# Shaping a minibinder against a Corallococcus MGMT family protein

The starting design is a 67-residue minibinder with three helices. Its first two helices meet a proline-rich patch on the target, an MGMT family protein from Corallococcus, while the long loop between them runs along a positively charged helix.

Target sequence: MPPKKPAAAPLPFHESVMHQVRSIPRGEVRSYAQVALYAGRPGGARGVGRELKLLPGTRTQVPWWRVIRSDGTLAPPVAHEQARRLRLEGVTVSERGQVFRVALKDREDG

Starting design: DEDLIDIDGLSEEQAKEMMKMIEEYYGDEIPGPSYKNMSKEEAKEMLKSFQKSSKKERKKFKKFLKQ

All structures here are models, and all effects on binding are computed from them rather than measured. Each variant is built from the incumbent, the best design so far, and compared with it. Residues belong to the binder unless marked as the target's.

## The long loop and its flanking helices

Problem: E23 and S34 touch target K53, while D28 forms a salt bridge with it and rests against target R46. What follows from E23→L, D28→S and S34→A?

Solution: The variant ranks far lower, with no reliable pose. Removing acids beside a basic surface may hurt, but no single mutation can be blamed.

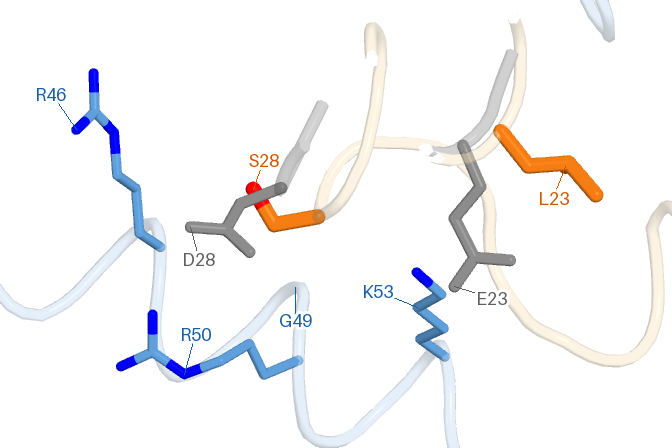
D28→S and E23→L near target R46, R50 and K53, with old side chains gray, new ones orange and target residues blue. Dashes in these pictures mark polar contacts in a single prediction; a bond that most other predictions lack is treated as absent in the text.

Problem: Y26 lies on target P76 and P77, P31 on target Y32, W64 and V78, and P33 on target L55, G57 and T58. How do Y26→D, P31→A and P33→T fare?

Solution: Predicted binding is far worse, and the model cannot place the binder confidently. Losing these rings probably sacrifices both packing and loop stiffness.

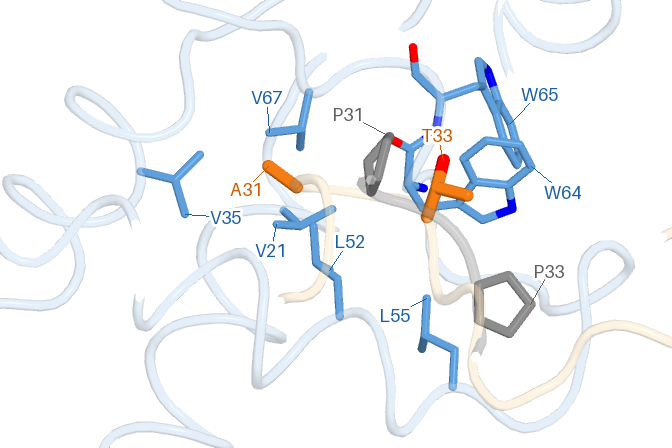
P31→A and P33→T with target L52, L55, W64 and V67.

Problem: I22 and F50 both touch target P77, and P33 meets the target's loop around G57. What about I22→W, P33→S and F50→N?

Solution: This combination ranks far lower and finds no convincing pose. Added bulk at one position and added polarity at the others are all possible causes.

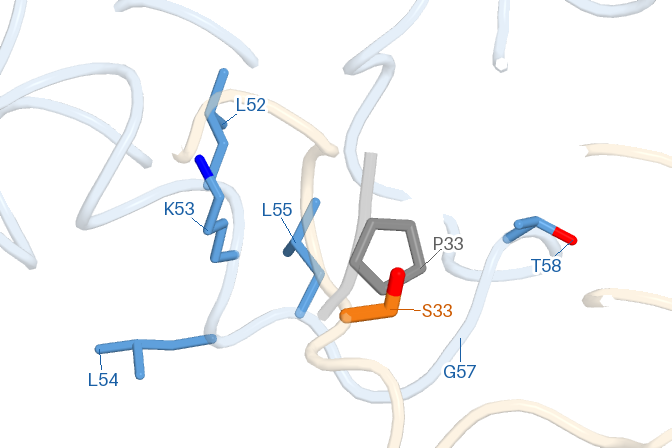
P33→S beside target L55, G57 and T58.

Problem: F50 packs against target P77. What does F50→M do alone?

Solution: It is predicted to bind worse. Methionine still reaches that proline, but S49 loses hydrogen bonds to the target's backbone and S54 loses its bond to target Q98. A flat ring may seat this region better than a flexible chain.

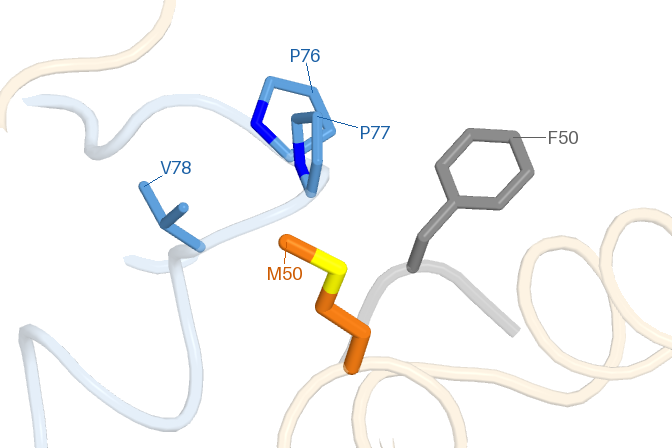
F50→M beside target P76, P77 and V78.

Problem: Y26 covers target P76 and P77, D28 pairs with target K53, and E57 touches target P76. Where do Y26→K, D28→Q and E57→K lead?

Solution: They lead to a far lower rank and no dependable pose. The shift toward positive charge may suit this partly basic site poorly.

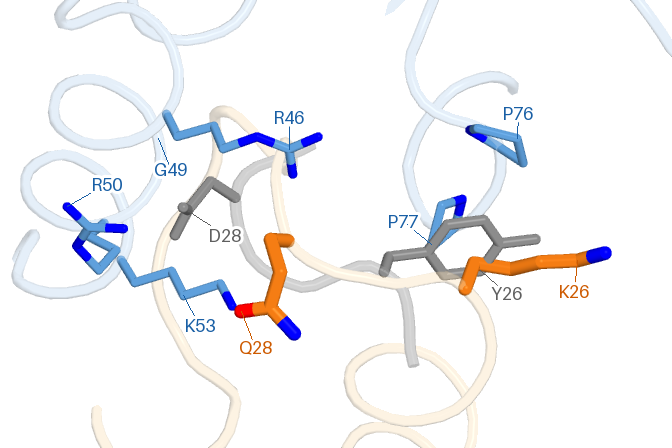
D28→Q and Y26→K with target R46, K53, P76 and P77.

Problem: I30 rests on target P77. How does the larger side chain of I30→W compare?

Solution: The variant ranks lower, although W30 touches target K53, P77 and V78 and hydrogen-bonds through its backbone to target Y32. These added contacts do not explain the decline.

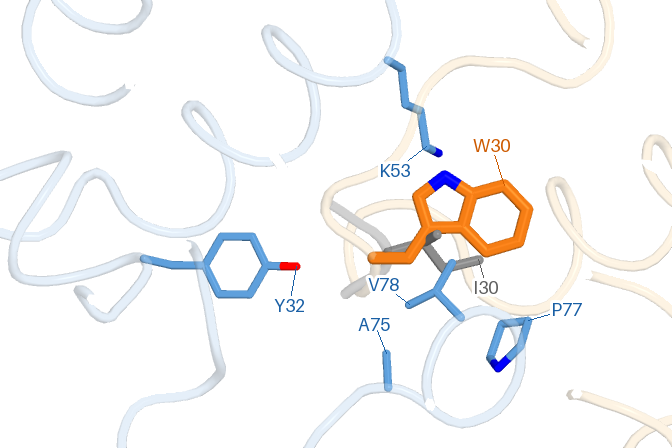
I30→W among target Y32, K53, P77 and V78.

Problem: P31 sits against target Y32, W64 and V78. What happens with P31→D alone?

Solution: Predicted binding becomes far worse, with no trustworthy pose. Burying a charge among aromatic and aliphatic groups is probably costly, as is freeing a backbone that proline restrained.

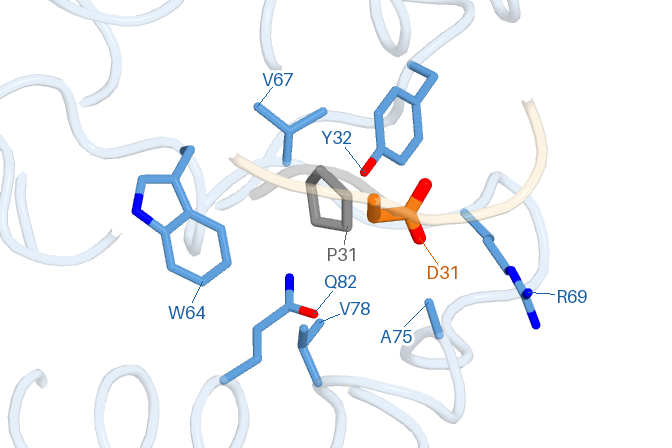
P31→D near target Y32, W64 and V78.

## Charge around the loop and helices 2 and 3

Problem: E29 forms a salt bridge with target R69. What comes of reversing its charge with E29→K?

Solution: The variant ranks higher and becomes the incumbent. K29 only grazes target Y32, R69 and A75, while E23 gains a salt bridge to target K53. The benefit may be indirect, since the lysine's own contacts do not account for it.

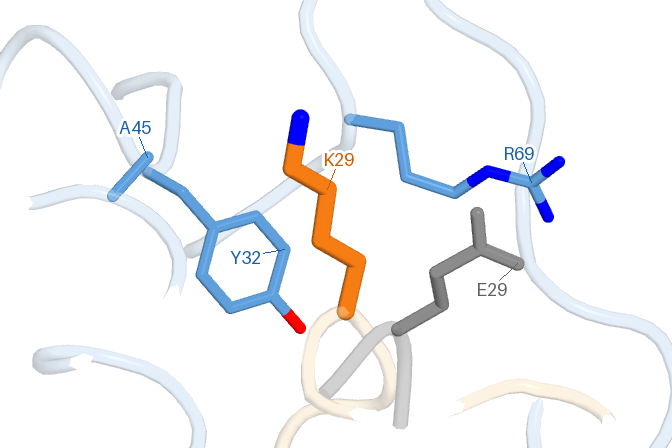
E29→K near target Y32, A45 and R69.

Problem: M46 packs against target P77 and V78. How does M46→R fare?

Solution: It is predicted to bind better and joins K29 in the incumbent. The new arginine keeps contact with target V78 and forms a salt bridge with target E81, although E23 loses its bridge. Arginine probably fits because its stem packs while its tip reaches the acid.

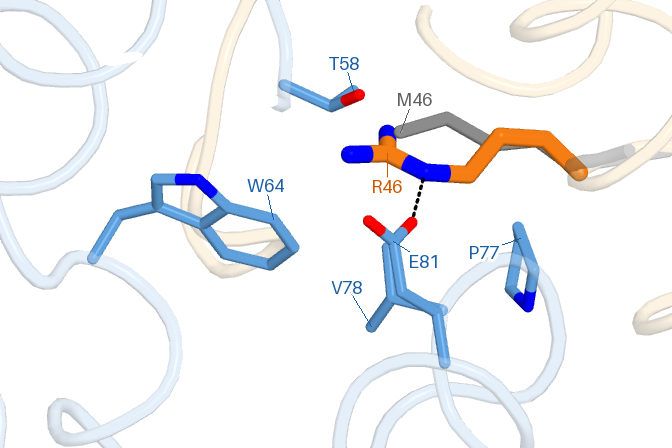
M46→R with target P77, V78 and E81.

Problem: E57, in helix 3, leans on target P76. What is the effect of E57→V?

Solution: The rank falls steeply. Valine only brushes target P77, and I22 and Y26 lose contacts with the target's prolines. The shorter side chain may let the binder shift.

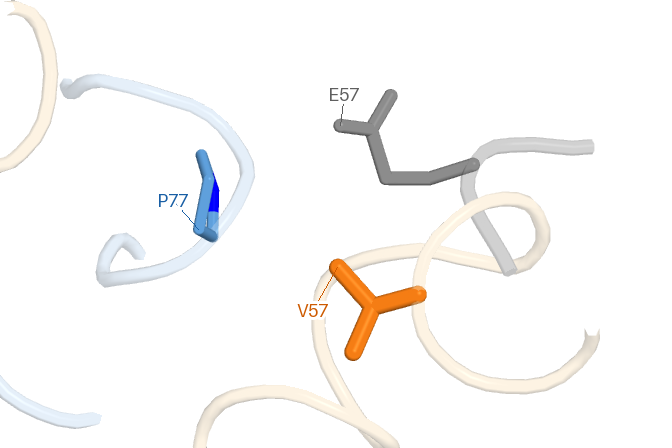
E57→V near target P77.

Problem: With E57 still against target P76, what does E57→R do?

Solution: This variant is also predicted to bind far worse. R57 makes no lasting target contact, and S49 loses hydrogen bonds to the backbone of target P76 and P77. Since neither a short nonpolar nor a long basic residue substitutes, glutamate may help position this region.

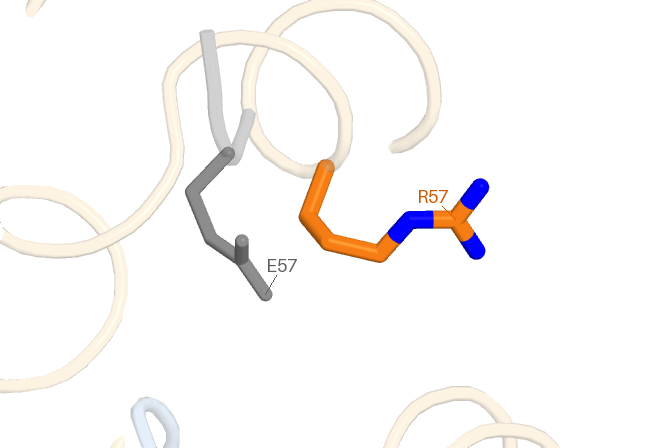
E57→R, with no target residue close enough to draw.

## The loops and the end of helix 2

Problem: G32 skims target L52, K53, L55 and W64, F50 touches target P77, and S53 touches target P76. What results from G32→R, F50→W and S53→R?

Solution: The variant ranks far lower, without a credible pose. Every side chain grows, so crowding is plausible, though its source is unresolved.

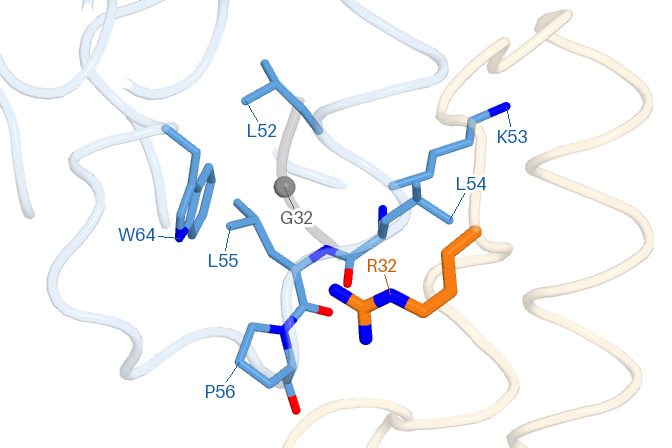
G32→R beside target L52, K53, L55 and W64.

Problem: Y26 meets target P76 and P77, K29 now rests on target Y32, and S53 meets target P76. How do Y26→F, K29→R and S53→Q compare?

Solution: Together they are predicted to bind far worse, and no pose is assured. The chemical changes are modest, and the contacts offer no explanation.

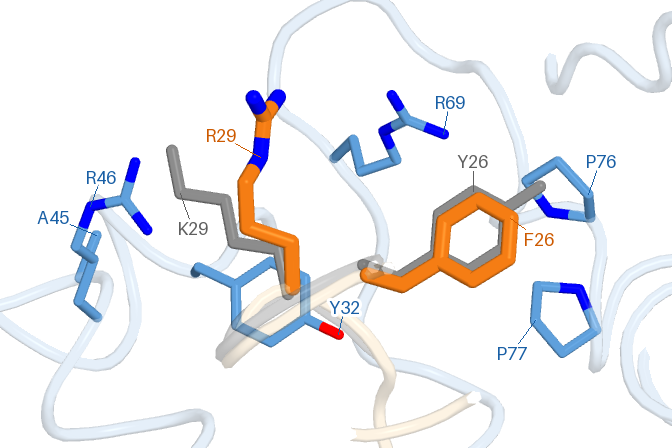
K29→R and Y26→F with target Y32, R69, P76 and P77.

Problem: K29, I30 and S53 touch target Y32, V78 and P76, respectively. What about K29→Y, I30→L and S53→Y?

Solution: The rank is far lower. Y29 spreads over target Y32, A45, R46 and R69, L30 touches target P77 and V78, and Y53 moves to target H80 and F100. However, D28 loses its bridge to target K53, and S49 loses packing on target P77. The bulkier residues may displace more useful interactions.

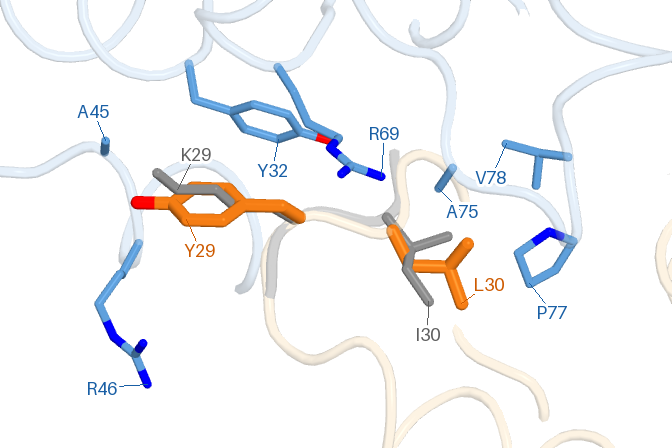
K29→Y and I30→L with target Y32, R46, R69, P77 and V78.

Problem: K52 lies against target H80. What does K52→M bring?

Solution: Predicted binding is worse. Methionine touches the same histidine, so the contacts leave the loss unexplained.

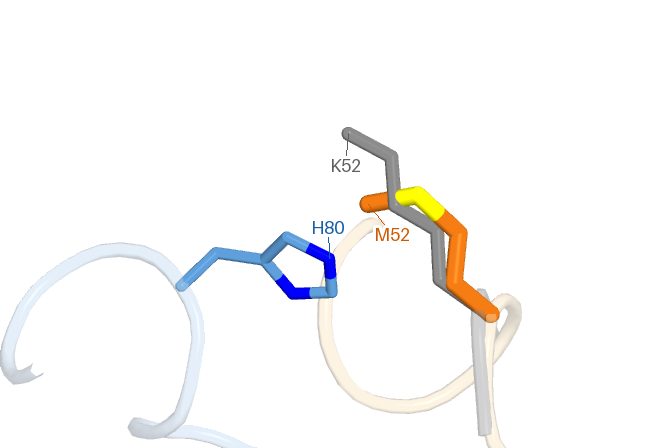
K52→M beside target H80.

Problem: G27 hydrogen-bonds through its backbone to target K53, D28 bridges to target R50 and K53, and K29 touches target Y32. What follows from G27→D, D28→G and K29→E?

Solution: The variant ranks higher, and all three mutations enter the incumbent. D27 forms a salt bridge with target R50 and a backbone hydrogen bond to target R46, while G28 makes only glancing contact. The restored E29 bridges to target R46 and R69, and its backbone bonds to target Y32. Glycine may let the acids align with the arginines. Since lysine won earlier at position 29, the preference there seems to depend on its neighbours.

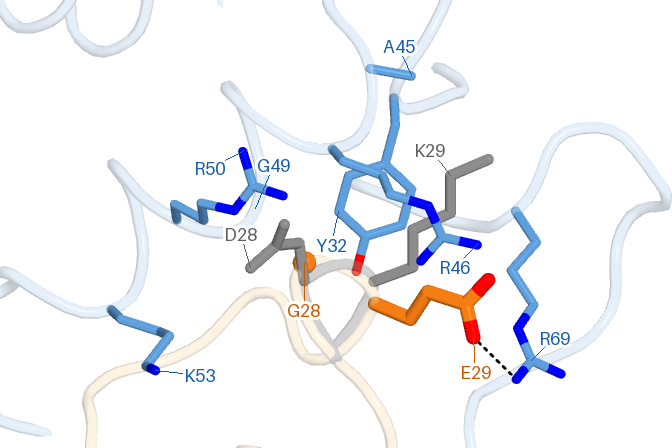
D28→G and K29→E with target Y32, R46, R50 and R69.

Problem: S53 sits against target P76, just past helix 2. How does S53→P fare?

Solution: It is predicted to bind far worse. P53 merely brushes target Q98, and S49 loses packing on target P77. Proline may distort the turn out of the helix.

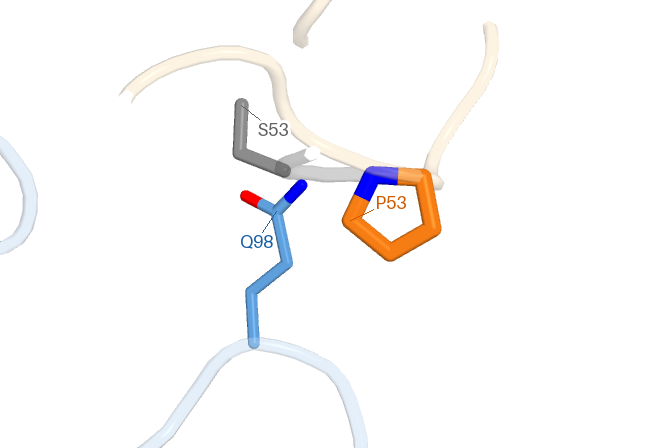
S53→P near target Q98.

## Along helices 1 and 2

Problem: Q51, in helix 2, has no stable target contact. What does Q51→N do?

Solution: The rank is about the same, and the incumbent stays. Asparagine also keeps clear of the target, probably explaining the tolerance.

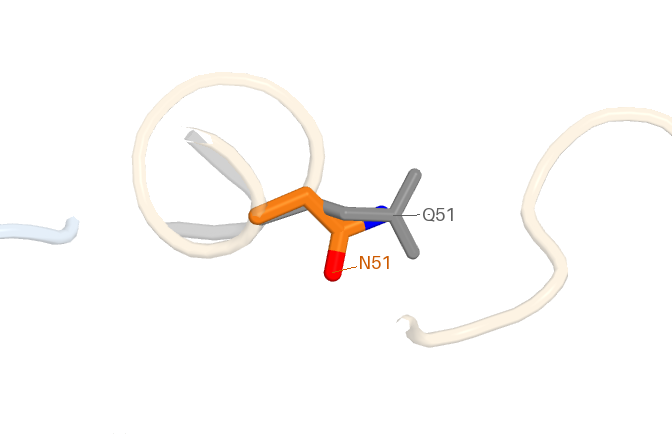
Q51→N, with no target residue within drawing range.

Problem: K16, in helix 1, likewise lacks a lasting target contact. What about K16→R?

Solution: Predicted binding is essentially unchanged, so the mutation is not kept. Arginine preserves the charge and also stays off the interface.

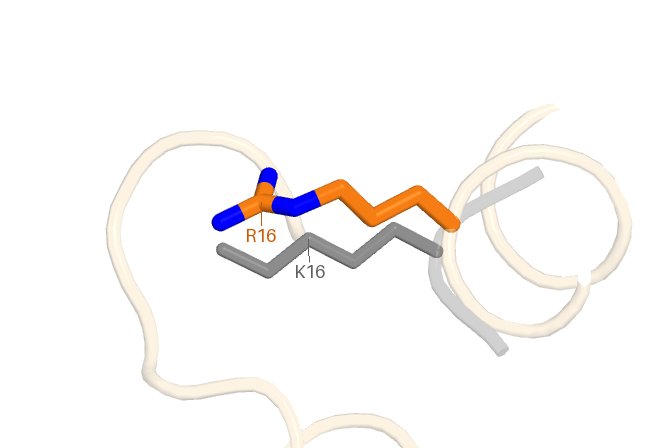
K16→R, with no target residue near enough to show.

## What this target wants

The best design carries G27→D, D28→G and M46→R, with position 29 back at glutamate. It ranks far higher than the start, and its modelled interface is confident.

Final design: DEDLIDIDGLSEEQAKEMMKMIEEYYDGEIPGPSYKNMSKEEAKERLKSFQKSSKKERKKFKKFLKQ

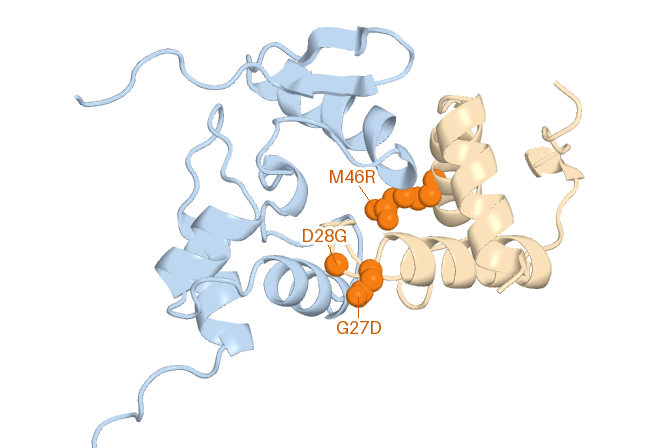
The final complex, with the target pale blue, the binder pale orange and side chains that differ from the start as orange spheres.

The predictions favor snug nonpolar packing on target P76 and P77, supplied by I22, Y26, I30 and F50. In the loop, P31 meets target Y32 and W64, and P33 lies along target L55, G57 and T58. Small S49 hydrogen-bonds to the target's backbone around P76 and H80, with K52, S53 and E57 best left in place.

Charge is favored where it meets a partner. Acids at 23, 27 and 29 face target K53, R50, R46 and R69, with glycine at 28 as part of the loop arrangement. Arginine at binder position 46 reaches target E81.

The models argue against aspartate at 31, tryptophan at 30, methionine at 50 or 52, proline at 53, and valine or arginine at 57. Extra contacts alone do not ensure better predicted binding, especially when those around the target's prolines are disturbed.